Scientist: The target is a DUF3939 domain-containing protein from Bacillaceae: MWRPFKKKHKKIYPTKDMSLDELKQGIRQYINDLPNEVPLSTLINDDLTINYQKLAPYLNARPIQTYYMSKETYDIFDENQKQLAEDLDYIQRAVDQYIQLSNELPVIHGDPYLKVSYHKLMKRGLITYRPTHEFFIDSKDHLINYARPK

The starting minibinder is: SDEEEQAIRADIRGLIRFLTHIIDYNLEAAQAAESEGDEEARARYIAALAGIEARLNAIKESLDLRGMPPEELRETLAELEALLAELQEVARRR

Here is the predicted structure of the unmutated complex.
Amino acid sequence: MWRPFKKKHKKIYPTKDMSLDELKQGIRQYINDLPNEVPLSTLINDDLTINYQKLAPYLNARPIQTYYMSKETYDIFDENQKQLAEDLDYIQRAVDQYIQLSNELPVIHGDPYLKVSYHKLMKRGLITYRPTHEFFIDSKDHLINYARPK
Amino acid sequence: SDEEEQAIRADIRGLIRFLTHIIDYNLEAAQAAESEGDEEARARYIAALAGIEARLNAIKESLDLRGMPPEELRETLAELEALLAELQEVARRR
């Protein structure tokens, strides 16, 4: 329990232009200090934006850009990819429900990359719209990926 | 409950992703960086990270999110949380 608090700069932090790599660096440093009992999802707001109140001390700034973070996979997306981040979480939850209901993966039949079948998800009523992006299921952990494997 | 189980599964997936990212970053940094004067400490750090990575891979190989009962899901989550704590401790000692 007795890890001393890091001495922090003032609670008011400047905003600055910040790359995704700089943001990832701050998140990794934040995670290194995170108590075991605190879920990583507490970093992610309901609108998928990042809780910069928690990150600012590690970044010594707040980013001018808006970044999004998936609650299901912790992938980080830039401002132009908000819909992809939302669709990733939406489809991951539907995939999980499908697997729970049927004990099968909701993939296109015969697809060697395990591409998610929106038809199967829609037939079960697990989604109400079809994302434009494709997702692929990892057979071991059931995480979806927005890029084709290999 | 079904909501609780889905939350546990989501936490398992998220921890696997984050542990993978953090391990890869720290290994790359340690292997690329010139030692700050203690090659033995650097070697121990790299070995500790490799050990954590091996345990993460073993958890993934035995993982069956479809077939695991809730008690095994909770045990898996606890094991992943312990790996994160160990990674944090190793990073702090570096």

Colleague: Every structure and outcome here comes from comparing computed predictions, not from measurement.

Scientist: Binder Arg17, in helix 1, rests on target Thr73 and hydrogen-bonds to Asn145, while binder Ala85, in helix 3, grazes target Asn36. Would you expect Arg17Gln/Ala85Glu to destabilise the complex?

Colleague: Yes, it is predicted to be less stable, so the start remains the incumbent. No reliable binding arrangement emerges. Losing arginine's reach may matter, but so may the added acid.

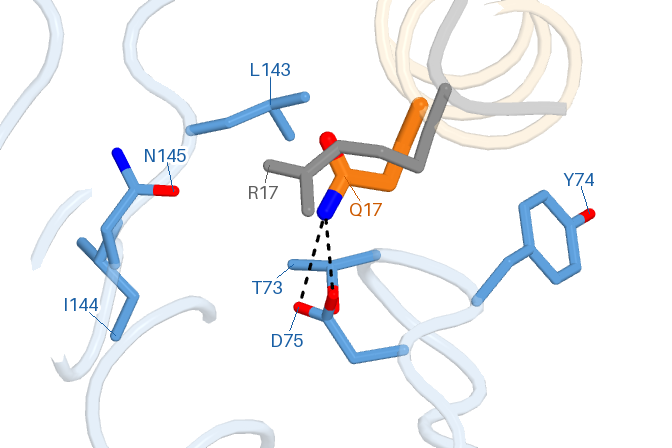
Arg17Gln near target Thr73 and Asn145, with the old side chain gray, the new one orange and target residues blue. Only one of the repeated predictions is pictured each time, with dashes for its possible hydrogen bonds; some don't hold up in repeat predictions, and the text doesn't count them.

Scientist: Binder Arg13, in helix 1, forms a salt bridge with target Asp96 and touches His142 and Leu143. Binder Leu63, in a loop, meets target Asp141. How does Arg13Tyr/Leu63Phe bind compared with the incumbent?

Colleague: More weakly, by prediction, and its placement is uncertain. Tyrosine cannot keep the salt bridge, a plausible cost, though the bulkier loop residue could contribute.

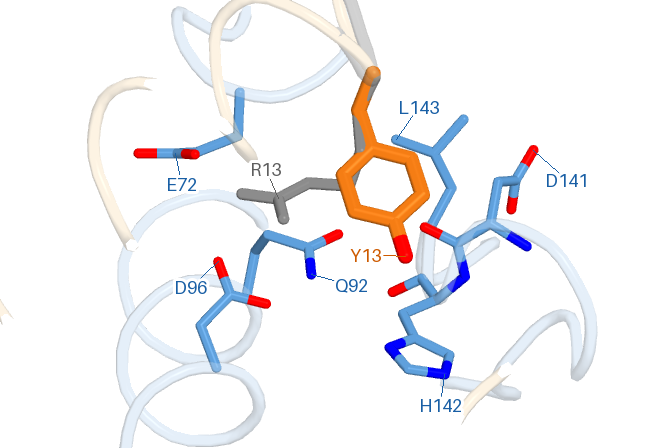
Arg13Tyr, overlaid on the earlier design's pose, near target Asp96, His142 and Leu143.

Scientist: Binder Tyr25, in helix 1, lies against Gln25 and Arg28 of a target helix, hydrogen-bonding to the glutamine. Should Tyr25Thr be considered a downgrade?

Colleague: Yes, a predicted downgrade, with no dependable docking position. Threonine is probably too short to cover the surface the ring reaches.

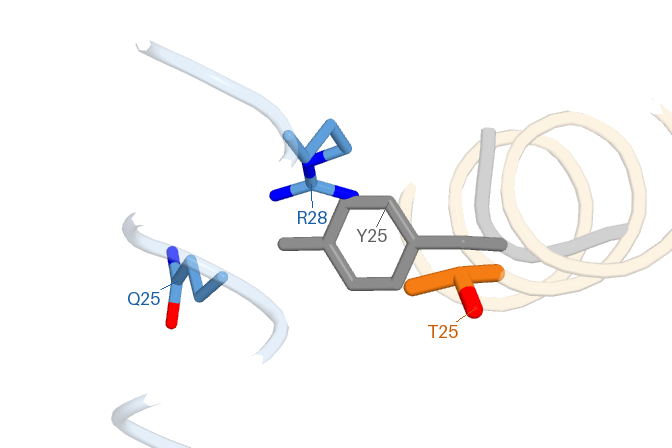
Tyr25Thr beside target Gln25 and Arg28.

Scientist: Binder Phe18, in helix 1, nestles among target Ile31, Leu40 and Tyr74. The binder's loop residue Leu65 touches target Asp141 and His142. Would Phe18Val/Leu65Arg bind less well?

Colleague: Yes, it is expected to, and it cannot be placed with confidence. Valine may underfill that hydrophobic patch, although the two swaps cannot be separated.

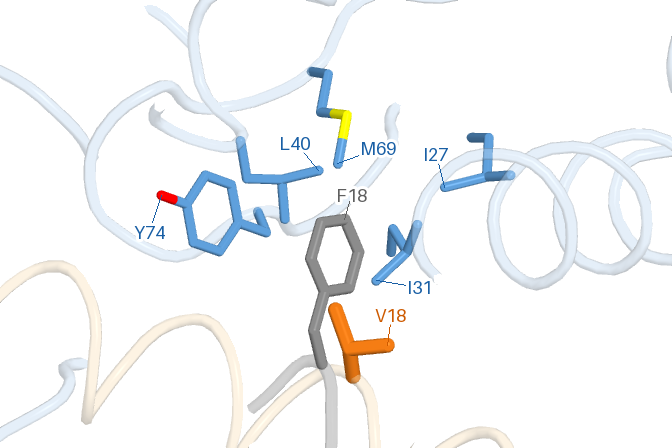
Phe18Val among target Ile31, Leu40 and Tyr74.

Scientist: Binder Ile22, in helix 1, contacts target Arg28, and the binder's loop residue Arg66 lies on target Ile99 and His142. Is Ile22Tyr/Arg66Trp tolerated without loss of affinity?

Colleague: Yes, and predicted affinity improves greatly, making this the incumbent. Binder Tyr22 touches target Arg28 and Ile31 and hydrogen-bonds to Asn32's side chain and backbone. Binder Trp66 covers target Asp96, Ile99, Gln100 and His142, hydrogen-bonding to the histidine. Binder His21 also gains a hydrogen bond to target Thr73's backbone. Both new rings offer broad surface plus a polar group, which may explain the gain, but neither can be credited alone.

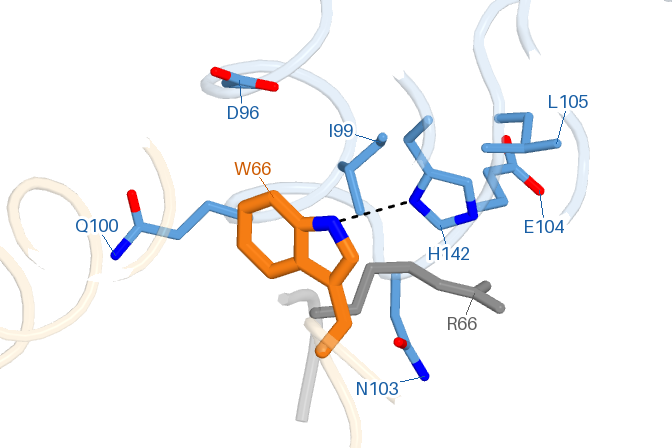
Arg66Trp near target Asp96, Ile99, Gln100 and His142.

Scientist: Binder Phe18 still meets target Ile31, Leu40 and Tyr74, and binder Tyr25 now lies along target Lys24, Ile27 and Arg28. Would you expect Phe18Glu/Tyr25Trp to destabilise the complex?

Colleague: Yes, the modelled complex is less stable. Binder Trp25 additionally reaches target Ile76, but binder Glu18 loses target Ile31. Putting a charge against a hydrophobic patch seems the likelier problem.

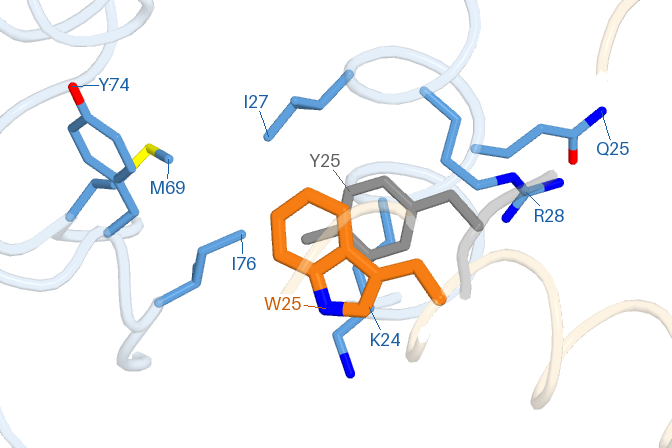
Tyr25Trp near target Lys24, Ile27, Arg28 and Ile76.

Scientist: Binder Leu84, in helix 3, only brushes target Leu40. Describe how Leu84Tyr binds compared with the incumbent.

Colleague: It is predicted to bind more weakly. The ring merely skims target Ile31, Leu34 and Asn36. Binder Tyr22 loses contact with target Arg28, and binder Glu61 loses its salt bridge to target Lys140. The extra bulk may unsettle this interface for little return.

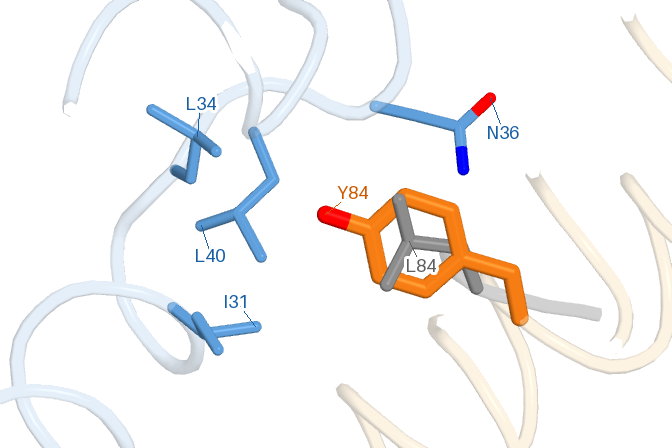
Leu84Tyr near target Ile31, Leu34, Asn36 and Leu40.

Scientist: Binder Gly14, in helix 1, hardly reaches target Glu72 and Tyr74. Is Gly14Arg a downgrade?

Colleague: No, a predicted upgrade, and it joins Tyr22 and Trp66 in the incumbent. The arginine lies against Glu72 in a target loop and forms a salt bridge with it. A long, positive side chain apparently suits the space beside that acid.

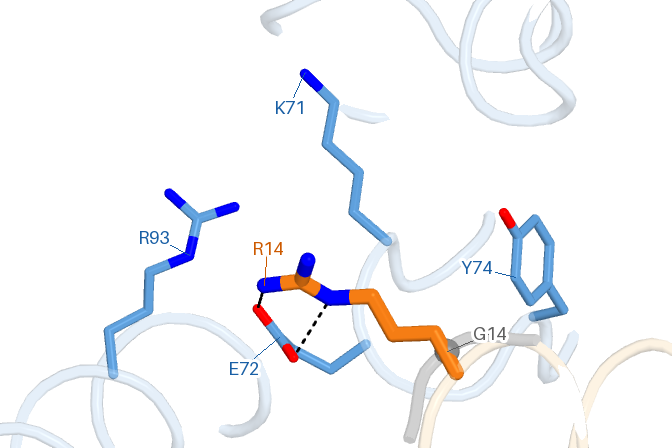
Gly14Arg beside target Glu72 and Tyr74.

Scientist: In this incumbent, binder Leu84 sits against target Leu40. Would Leu84Tyr bind less well here?

Colleague: No, about as well in the prediction, so leucine stays. The tyrosine contacts target Ile31 and Leu40, while binder Tyr22 again loses target Arg28. Closer packing may offset that loss this time, suggesting that a swap's effect depends on its surroundings.

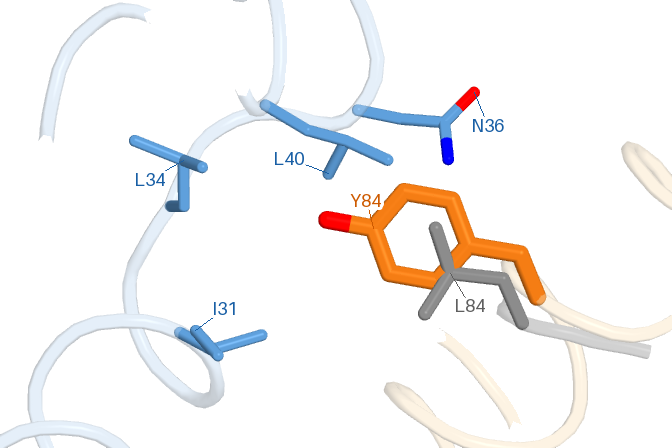
Leu84Tyr beside target Ile31 and Leu40.

Scientist: Binder Arg17 now touches target Thr73 and Leu143 and forms a salt bridge with Asp75. Binder Tyr25 remains on target Lys24, Ile27 and Arg28. Is Arg17Leu/Tyr25Trp tolerated without loss of affinity?

Colleague: Yes, with computed affinity about unchanged, so the incumbent stands. Both positions keep their packing partners, and binder Gln6 gains contact with target Gln100. The salt bridge disappears, so it seems dispensable in this combination.

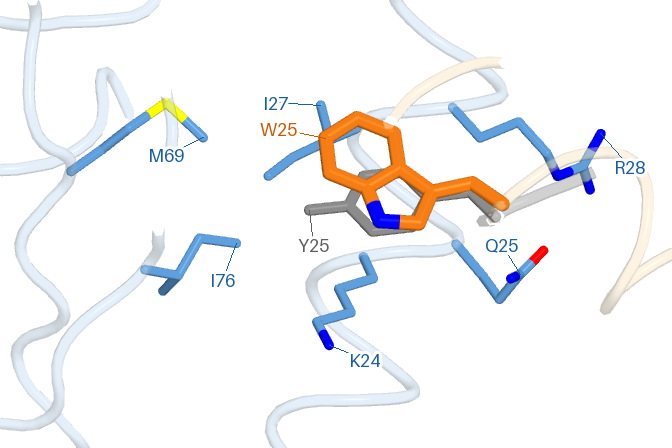
Tyr25Trp alongside target Lys24, Ile27 and Arg28.

Scientist: Binder Glu61, in helix 2, hydrogen-bonds through its backbone to target Lys140. Would you expect Glu61Asp to destabilise the complex?

Colleague: No, predicted stability stays about the same, and the swap is not kept. The bond survives, presumably because it does not depend on side-chain length.

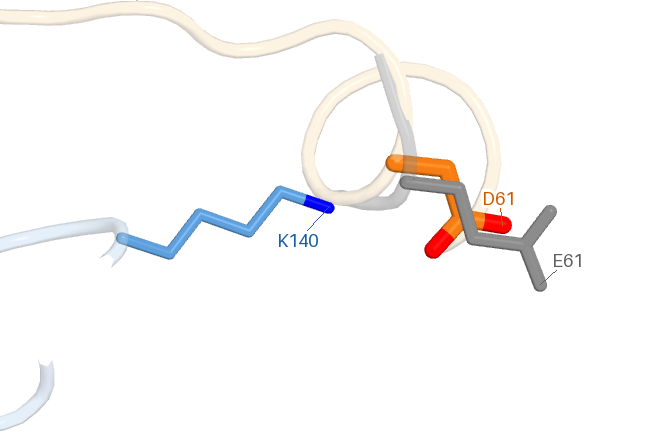
Glu61Asp beside target Lys140.

Scientist: Binder Arg14 pairs with target Glu72, while binder Glu28, in helix 1, sits near the similarly charged target Asp21. How does Arg14Phe/Glu28Leu bind compared with the incumbent?

Colleague: Far more weakly, by prediction. Binder Leu28 contacts target Asp21, Lys24 and Gln25, and binder Phe14 meets target Tyr74. However, position 14's salt bridge is gone, and binder Arg17 and His21 lose their polar links to target Asp75. Those losses probably outweigh any relief from repulsion, though neither swap is tested alone.

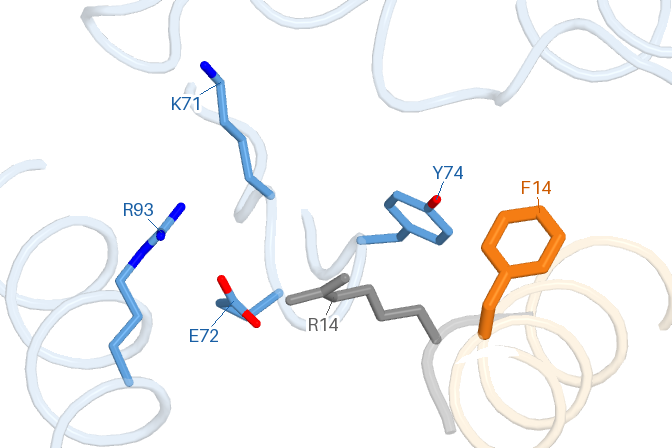
Arg14Phe near target Glu72 and Tyr74.

Scientist: Binder Lys60, in helix 2, grazes target Lys140, the partner of binder Glu61's backbone. Should Lys60Asp/Glu61Asp count as a downgrade?

Colleague: No, it is predicted to be essentially a lateral move, leaving the incumbent in place. Both aspartates scarcely reach the target lysine, and the backbone bond is lost. This edge probably contributes little.

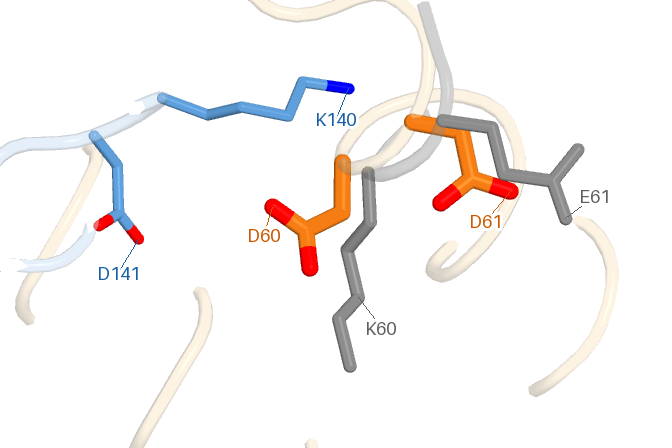
Lys60Asp/Glu61Asp near target Lys140 and Asp141.

Scientist: Binder Tyr22 rests on target Arg28 and Ile31 and hydrogen-bonds to Asn32. Would Tyr22Asp bind less well?

Colleague: Yes, far less well in the prediction. The aspartate forms a salt bridge with target Arg28, but the binder shifts. Its Phe18 leaves target Leu40, and its His21 loses the bond to target Thr73's backbone. A charge pair apparently cannot replace the ring's packing and hydrogen bonding.

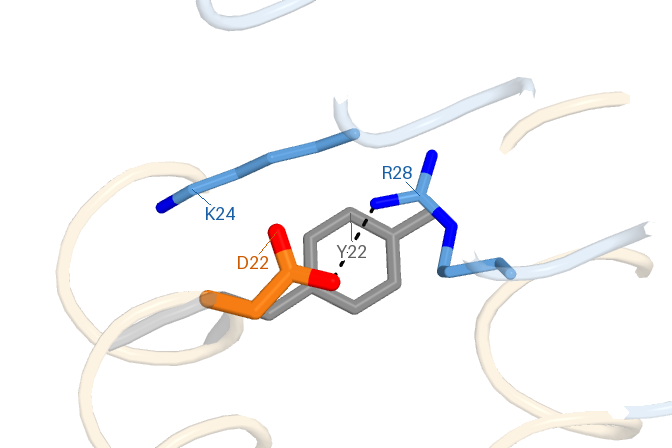
Tyr22Asp near target Lys24 and Arg28, with the old binder overlaid on the new pose.

Scientist: Binder Tyr25 lies along target Lys24, Ile27 and Arg28, and binder Gln88, in helix 3, hydrogen-bonds to the backbones of target Ile31 and Leu34. Is Tyr25Trp/Gln88Lys tolerated without loss of affinity?

Colleague: Yes, predicted affinity is about the same, so the incumbent remains. Tryptophan keeps those packing partners, while binder Lys88 bonds to target Asn36 and the backbone of Leu34. Each seems to do much the same job as its predecessor.

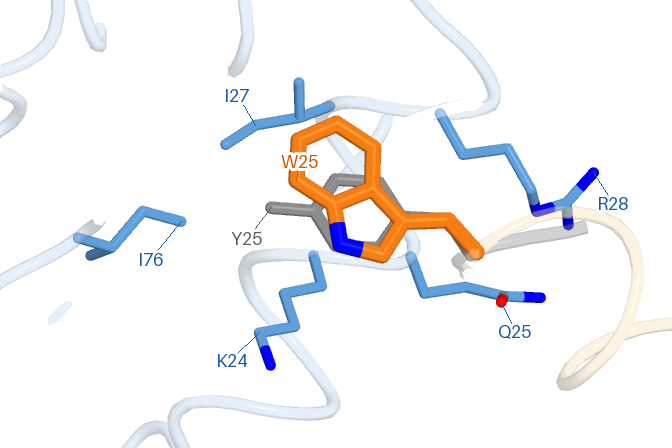
Tyr25Trp beside target Lys24, Ile27 and Arg28.

Scientist: Which design comes out best overall?

Colleague: The one carrying Gly14Arg/Ile22Tyr/Arg66Trp, which has a confidently modelled interface and is predicted to bind far better than the start: SDEEEQAIRADIRRLIRFLTHYIDYNLEAAQAAESEGDEEARARYIAALAGIEARLNAIKESLDLWGMPPEELRETLAELEALLAELQEVARRR

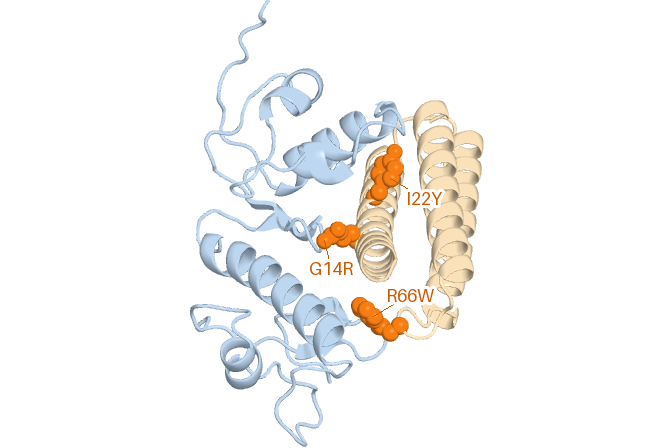
The final complex, with the target pale blue, the binder pale orange and the side chains from Gly14Arg/Ile22Tyr/Arg66Trp as orange spheres.

Scientist: What does this target want from a binder?

Colleague: The predictions favor an interface carried mainly by the binder's first helix, with positive charges followed by aromatic rings. Binder Arg13, Arg14 and Arg17 face the target acids Glu72, Asp75 and Asp96. The case for arginine is clearest at position 14, whereas 17 accepts leucine alongside Trp25.

Further along, they favor binder Phe18 on the hydrophobic patch of target Ile31, Leu40 and Tyr74, with binder His21 bonding to target Thr73 and Asp75. Binder position 22 suits tyrosine, which both packs and hydrogen-bonds, and 25 suits a large ring, either tyrosine or tryptophan. Outside that helix, binder Trp66 covers target Ile99 and His142, though its benefit is seen only together with Tyr22, and a hydrogen-bond donor at binder position 88 reaches the target's backbone.

The predictions argue against a short side chain at binder position 25 or an acid at 22, even one that gains a salt bridge. Paired swaps also caution against valine or glutamate at 18, and against replacing Arg13 or Arg14 with rings. Tyrosine at 84 is neutral at best, and aspartates at 60 and 61 bring no predicted gain.